The target is a dehydratase from unclassified Nocardioides, possibly a single domain of that protein.

Target sequence: MIAADLAPGAVLSLECPTITRTALALYAGASGDHNPVHIDIDACRAVGIDDVFAHGMLSMAYLGRLLTDSFPQQSVRSFEVRFTAITPVNASPTCHATVTDVEDGHAHLDLSVQLPDGTETLRGRAVVSLP

Starting minibinder: GEEYESPNSVSLRADGYKPIIFEIIERPDYIILRFIELFESVDEEEVKEKMRRAYENLKKLAPDREIELDFEKKEIVIRR

The predicted pose of the binder on its target:
Amino acid sequence: MIAADLAPGAVLSLECPTITRTALALYAGASGDHNPVHIDIDACRAVGIDDVFAHGMLSMAYLGRLLTDSFPQQSVRSFEVRFTAITPVNASPTCHATVTDVEDGHAHLDLSVQLPDGTETLRGRAVVSLP
Amino acid sequence: GEEYESPNSVSLRADGYKPIIFEIIERPDYIILRFIELFESVDEEEVKEKMRRAYENLKKLAPDREIELDFEKKEIVIRR
Repeated sequence: MIAADLAPGAVLSLECPTITRTALALYAGASGDHNPVHIDIDACRAVGIDDVFAHGMLSMAYLGRLLTDSFPQQSVRSFEVRFTAITPVNASPTCHATVTDVEDGHAHLDLSVQLPDGTETLRGRAVVSLP
Repeated sequence: GEEYESPNSVSLRADGYKPIIFEIIERPDYIILRFIELFESVDEEEVKEKMRRAYENLKKLAPDREIELDFEKKEIVIRR
């Protein structure tokens, strides 16, 4: 967890593990989200996508871990994301949280996830309370 | 808010909607699904029920697979 002396411009980051085919299969099973685009390469190719890709919620989970690694869970007041590109199988994304403002005992964070080639897959915001 | 944009975004608040969020941690001999608790949660039974549902989903798909549910660590451990 990080001390409560954050200032605008501070950047927190988390390098995600490689998202393997095995991880996607088990995530689909556990989550109950059986959308074929996460499981079946033939289904992907039928709609013009080269290979299976990660559930958006899995990528959101890695952003969630960045927040809980950085702040107490009870400090997180809100957490929202928009999915802006697919995360291909075998990607190794990087999560970022940038402090944009600190006011009234709260830090406002811009969130993002990028692939190694710079493609942004998630964009979001969080608000965390500070001690 | 437009209803169309809701499928492409997720918003969680301390007093609002809290879907199941978990990550995958891969090890040579096993894989861990670790549940992420983002807000203060005093409803341990709700968390346990979400974990049970995930476990049951996995057992339906792979009934012979060795899968363990650890409520203390908030993890499901799957042997490779």

All structures and effects on binding described here were predicted by a computer model, not measured.

## Variant 1: Glu26Gln, Glu37Gly, Ala54Leu

In the binder, strand residue Glu26 hydrogen-bonded to target Thr20, loop residue Glu37 grazed target Thr68 and Gln73, and helix residue Ala54 rested on target Ala30. Swapping all three underperformed the starting design by a wide margin in silico. The model could not place the variant reliably, so no new contacts could be read and no single swap could be blamed.

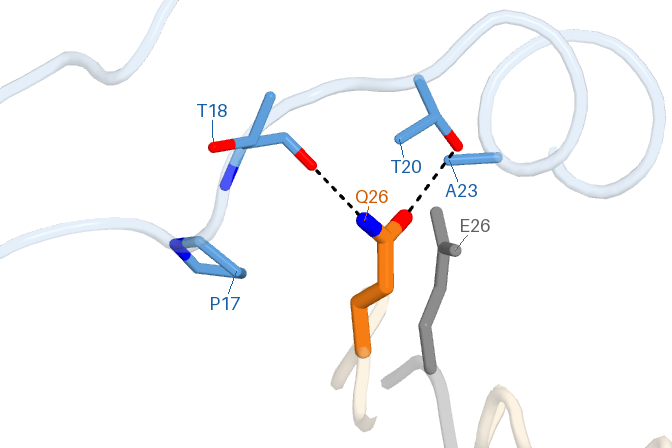
Glu26Gln near target Thr20 and Ala23, with the old side chain in gray, the new one in orange and target residues in blue. Dashes in these pictures mark polar contacts in a single prediction; a bond that most other predictions lack is treated as absent in the text.

## Variant 2: Glu40Asn

Glu40, in a binder loop, lay against target Gln74. With asparagine there, the variant performed about level with the start in silico and was not kept. Asn40 touched the same glutamine, suggesting that this contact needed neither the charge nor the length of glutamate.

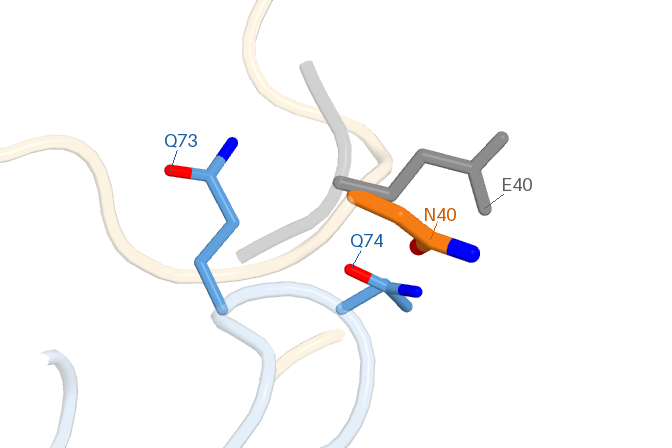
Glu40Asn beside target Gln73 and Gln74.

## Variant 3: Leu12Ala

Leu12, on the binder's first strand, touched target Met60 with its side chain and hydrogen-bonded to target Phe79 backbone to backbone. The alanine variant outperformed the start in silico and became the working design.

Ala12 gave up Met60 but kept the backbone bond. Binder Leu38 gained contact with target Leu67 and a backbone bond to target Val76, and binder Ala14 settled against target Arg77, although binder Phe39 left target Ser78. The smaller side chain may have let the neighboring loops seat more closely.

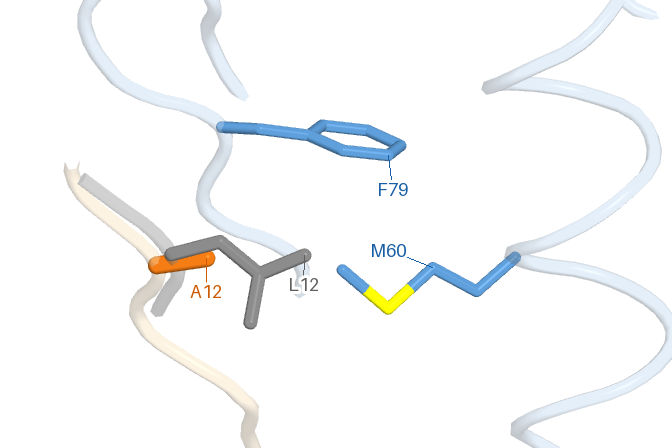
Leu12Ala with target Met60 and Phe79.

## Variant 4: Phe22Ala

On the binder's second strand, Phe22 covered the target's helical residues Tyr27, Ala30 and Ser31. Trimming it to alanine badly underperformed the working design in silico. Ala22 only skimmed target Tyr27, Leu58 and Ala61. A methyl group probably left too much of this patch unfilled, and new contacts elsewhere did not compensate.

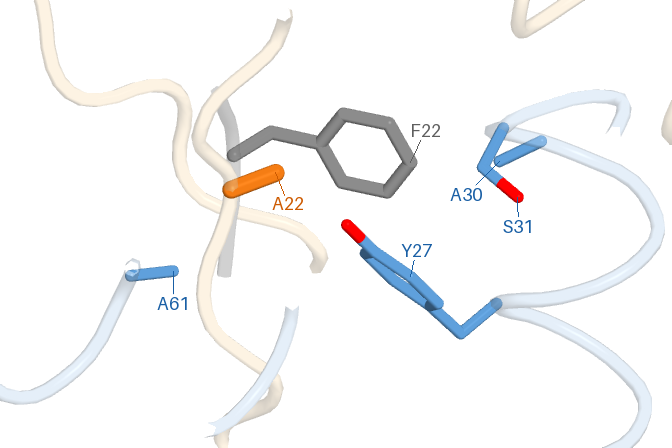
Phe22Ala among target Tyr27, Ala30, Ser31 and Ala61.

## Variant 5: Val10Glu, Ile24Lys, Glu40Gln

Binder Val10 sat against target Met60 and Phe83 while pairing its backbone with target Val81. Binder Ile24 touched target Ala23 and Tyr27, and Glu40 now only brushed target Gln74. In silico, the triple swap heavily underperformed the working design, and it yielded no dependable complex. Burying charges where two hydrophobic side chains had been was a plausible cause, though the swaps were not separated.

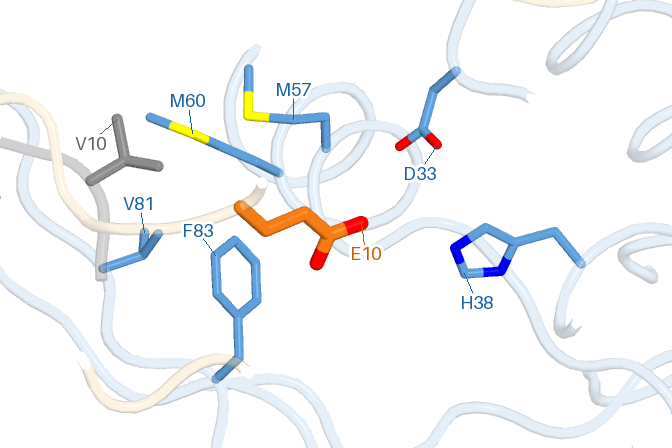
Val10Glu near target Met57, Met60 and Phe83, with the variant overlaid on the earlier design's pose.

## Variant 6: Val10Leu

This swap added one carbon to binder Val10, the strand residue lying against target Met60 and Phe83. The variant underperformed in silico. Leu10 retained Met60 and the backbone bond to target Val81, but traded Phe83 for target Met57. Being hydrophobic was apparently not enough here: valine's compact, branched shape, which also suits strands, seemed to fit better.

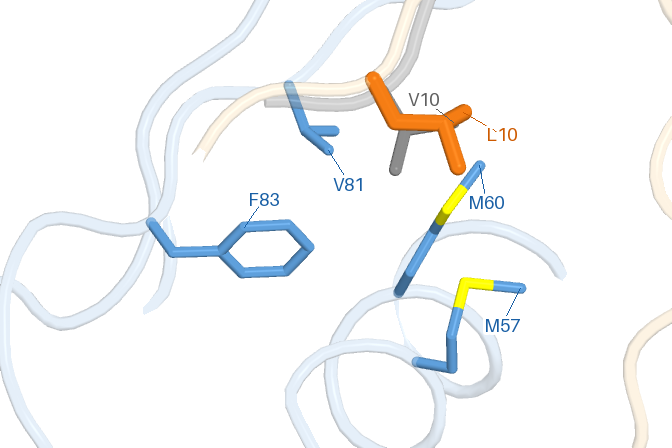
Val10Leu with target Met57, Met60, Val81 and Phe83.

## Variant 7: Leu38Asp

From a binder loop, Leu38 nestled among target Gly64, Leu67, Val76 and Phe79, and made a backbone bond to Val76. Aspartate in its place underperformed drastically in silico, leaving the model unsure where the binder sat. The two side chains have similar shapes, so the likely problem was a carboxylate in a nonpolar pocket, stripped of water and without a partner.

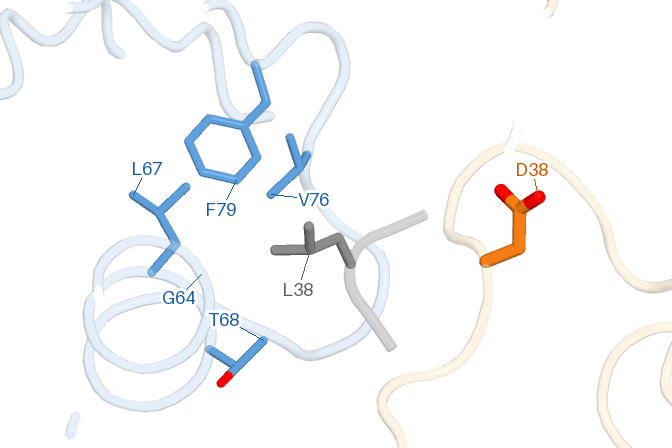
Leu38Asp near target Leu67, Val76 and Phe79, with the variant superimposed on the earlier design's pose.

## Variant 8: Pro7Trp, Val10His, Ala12Asn

Binder loop residue Pro7 lightly touched target Phe83. Val10 contacted target Met60 and Phe83, and the backbones of Val10 and Ala12 paired with target Val81 and Phe79. The combination underperformed the working design severely in silico, with no trustworthy binding geometry. Larger, more polar residues at 10 and 12 may have disturbed the strand pairing, but the tryptophan could also have contributed.

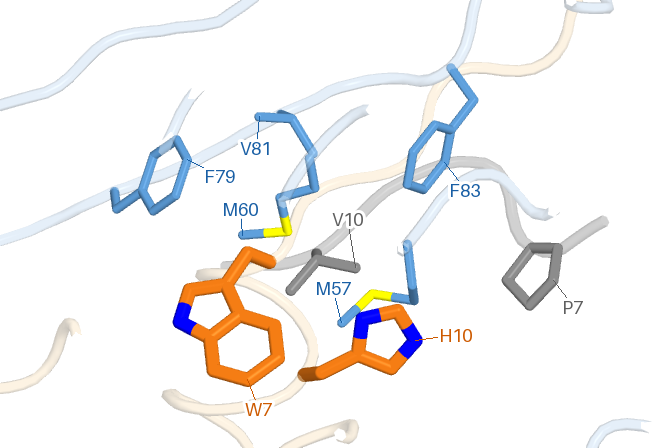
Val10His and Pro7Trp near target Met60, Val81 and Phe83, with the variant laid over the earlier design's pose.

## Variant 9: Leu33Phe

Leu33, on the binder's third strand, made only glancing contact with target Ala30. Phenylalanine outperformed it in silico, and the swap joined Leu12Ala in the working design.

Phe33 reached both Tyr27 and Ala30 on the target, probably covering helix surface that leucine could not. Its neighbors adjusted: binder Ile21 gained target Met57 and Met60, while binder Phe22 exchanged its packing against target Tyr27, Ala30 and Ser31 for a hydrogen bond from its backbone to Tyr27.

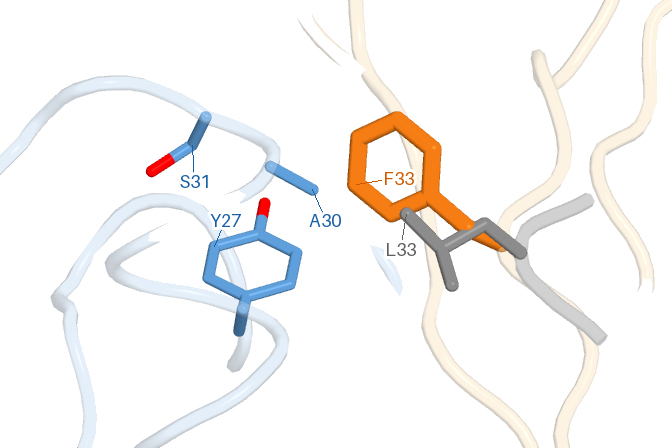
Leu33Phe facing target Tyr27, Ala30 and Ser31.

## Variant 10: Ile36Glu

Binder loop residue Ile36 lay across Ala61 and Gly64 of a target helix. The glutamate variant greatly underperformed the working design in silico. Glu36 just grazed target Gln73, and the whole binder shifted, losing the backbone bonds from its Asn8 and Val10 to target Phe83 and Val81. Alanine and glycine offer a flat surface with little to satisfy a charge, so isoleucine had probably been helping to hold the binder in position.

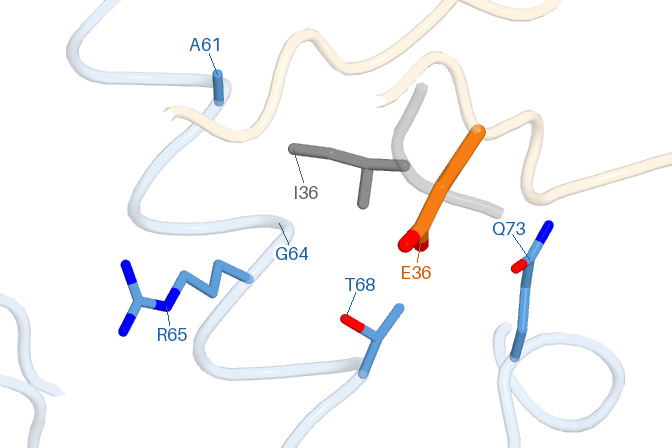
Ile36Glu with target Ala61, Gly64 and Gln73.

## Variant 11: Glu2Trp, Val10Met, Ala14Glu

Near the binder's N-terminus, Glu2 brushed target Val47. Val10 touched target Met60 and Phe83, and loop residue Ala14 met target Arg77 through both packing and a backbone bond. Together, these swaps underperformed by a large margin in silico.

Trp2 found no lasting contact, and Glu14 kept alanine's interactions without adding a salt bridge to Arg77. Met10 lost Phe83, as Leu10 had, which again hinted at a preference for valine, although its share of the drop was unknown.

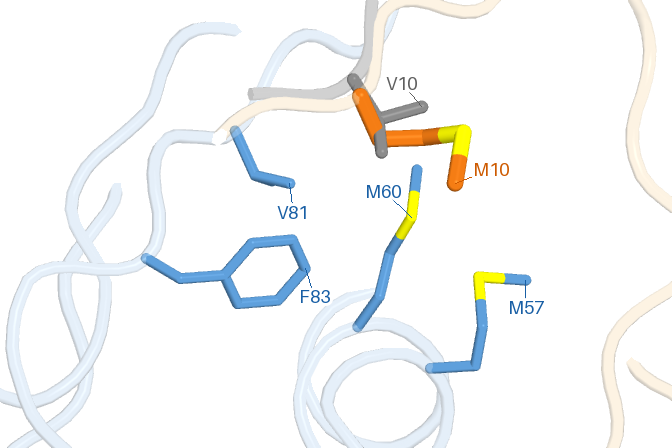
Val10Met beside target Met60, Val81 and Phe83.

## Variant 12: Glu23Leu, Ile24Asn, Leu38Ala

Binder Glu23 formed a salt bridge with target Arg65, Ile24 contacted target Ala23, Leu26, Tyr27 and Leu58, and Leu38 filled the pocket around target Val76 and Phe79. The variant replacing all three strongly underperformed in silico.

Leu23 lay against target Ala61, Gly64 and Arg65 but could not form the salt bridge. Asn24 kept Leu58 and a backbone bond to target Tyr62 while losing the rest, and Ala38 scarcely reached the pocket. Any of these losses could have mattered.

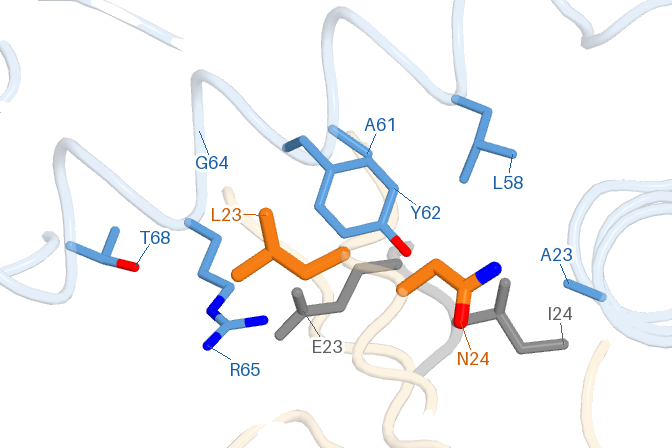
Ile24Asn and Glu23Leu near target Leu58, Tyr62 and Arg65.

## Variant 13: Asn8Asp, Ile25Ala, Leu38Pro

The binder's Asn8 made a backbone bond to target Phe83, and Ile25 skimmed target Arg65. Leu38 occupied its pocket, with backbone bonds to target Ser75 and Val76. In silico, this set also underperformed the working design by a long way.

The binder moved, Asp8 lost steady contact, and Val10 and Ala12 came unpaired from the target strand. Ala25 still skimmed Arg65, while Pro38 touched only Val76. Proline lacks both leucine's reach and a backbone NH, making it a reasonable suspect, though it was not tested alone.

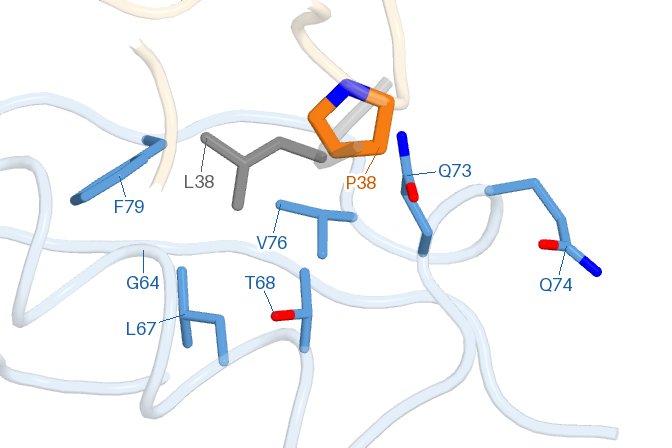
Leu38Pro with target Leu67, Val76 and Phe79.

## Variant 14: Ile21Leu, Ile25Glu, Ala62Val

Binder loop residue Ile21 rested on target Met57, Met60 and Ala61. Ile25 had only a faint contact with target Arg65, and Ala62, in another binder loop, had no consistent contact. This variant outperformed the working design in silico, so all three swaps were carried forward.

Leu21 kept Met60 and Ala61 and exchanged Met57 for target Phe79. Glu25 met target Pro17, Val62 grazed target Leu26, and binder Phe22 regained its packing against target Tyr27, Ala30 and Ser31. Better hydrophobic fit may have helped, but no single swap could be credited.

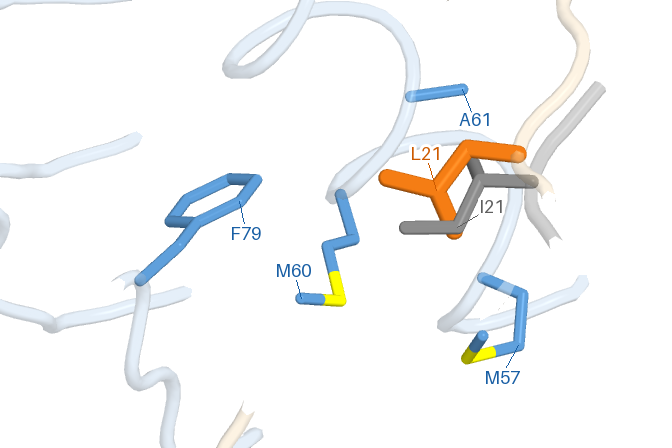
Ile21Leu among target Met57, Met60, Ala61 and Phe79.

## Variant 15: Ala12Leu

Binder Ala12 contributed just its backbone bond to target Phe79. Restoring the original leucine underperformed the working design in silico. Leu12 recovered target Met60, and binder Phe39 gained contacts, but binder Leu38 and Glu40 lost their backbone bonds to target Gln74, Ser75 and Val76. This mirrored the earlier swap and supported the idea that a small residue at 12 let that loop seat well.

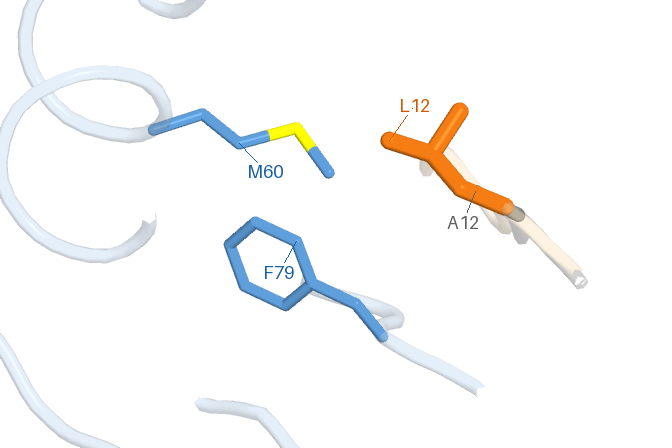
Ala12Leu next to target Met60 and Phe79.

## Variant 16: Tyr4Phe, Glu23Gln, Ala54Lys

In the binder, Tyr4 leaned on target Ile49 and Phe53, Glu23 touched target Tyr62 and paired its charge with target Arg65, and Ala54 sat on target Ala30. In silico, the three swaps together underperformed. Phe4 made no stable contact, Gln23 replaced the salt bridge with a hydrogen bond, and Lys54 still touched Ala30. Either the lost packing at 4 or the lost charge at 23 could have accounted for the decline.

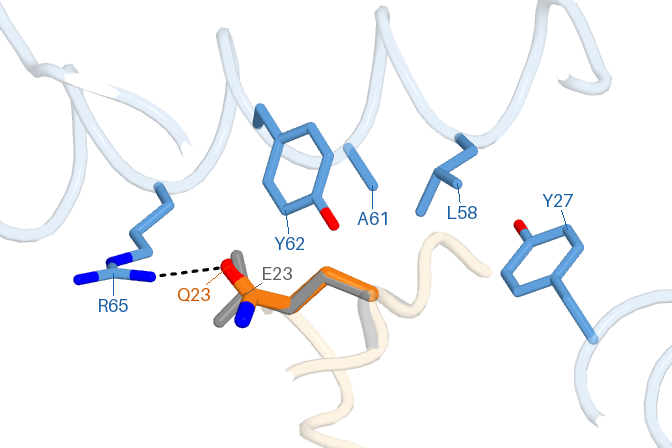
Glu23Gln with target Tyr62 and Arg65.

## Variant 17: Phe22Met

Binder Phe22 now both covered target Tyr27, Ala30 and Ser31 and hydrogen-bonded to Tyr27 through its backbone. Methionine roughly matched it in silico, and the working design stayed unchanged. Met22 preserved all of those contacts, suggesting that a long hydrophobic side chain could stand in for the aromatic ring.

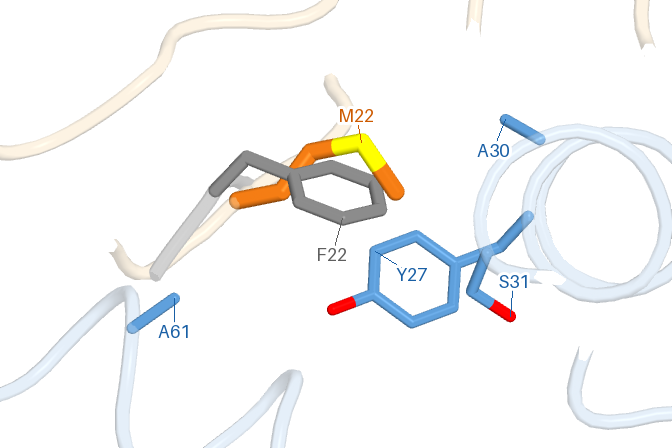
Phe22Met against target Tyr27, Ala30 and Ser31.

## Variant 18: Phe22His

Here a smaller, polar ring replaced binder Phe22 on the same patch of target Tyr27, Ala30 and Ser31. The histidine variant underperformed in silico. His22 held on to Tyr27 and Ser31 but lost Ala30. Farther away, binder Glu25 gained a salt bridge to target Arg65, while Glu40 lost one to target Arg77. Taken with alanine and methionine, the result suggested that position 22 needed nonpolar bulk.

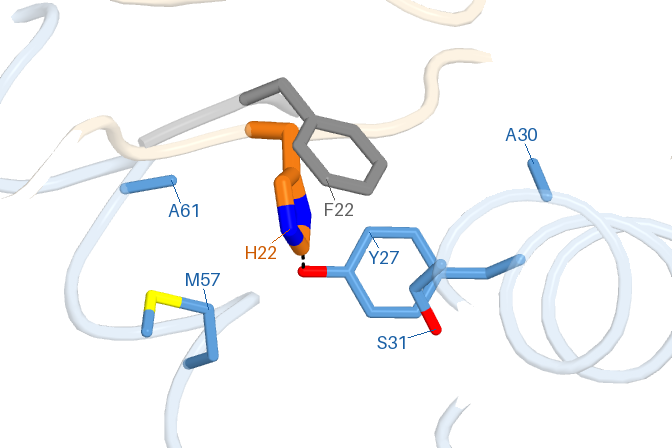
Phe22His near target Tyr27, Ala30 and Ser31.

## The final design and the target's preferences

The best design was variant 14, carrying Leu12Ala, Ile21Leu, Ile25Glu, Leu33Phe and Ala62Val. It far outperformed the start in silico, with a confidently predicted interface.

Final sequence: GEEYESPNSVSARADGYKPILFEIEERPDYIIFRFIELFESVDEEEVKEKMRRAYENLKKLVPDREIELDFEKKEIVIRR

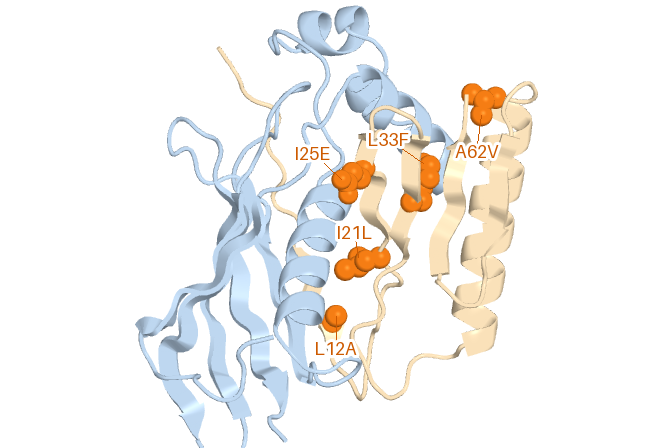
The final complex, with the target in pale blue, the binder in pale orange and side chains that differ from the start as orange spheres.

The predictions favored a binder that paired its backbone, at positions 8, 10, 12 and 14, with the target strand running from Arg77 to Phe83. Compact side chains suited that stretch, with valine preferred to leucine at 10 and alanine to leucine at 12.

Against the target's helices, they favored hydrophobic bulk: phenylalanine or methionine at binder position 22 and phenylalanine at 33 over target Tyr27 and Ala30, isoleucine at 36 over target Gly64, and leucine at 38 in the pocket of target Leu67, Val76 and Phe79. Binder Tyr4, Leu21, Ile24 and the salt bridge from Glu23 to target Arg65 also belonged to the best interface, but were tested only in combinations.

The clearest changes to avoid, by these predictions, were a negative charge at binder position 36 or 38, a small or polar residue at 22, and extra bulk at 10 or 12.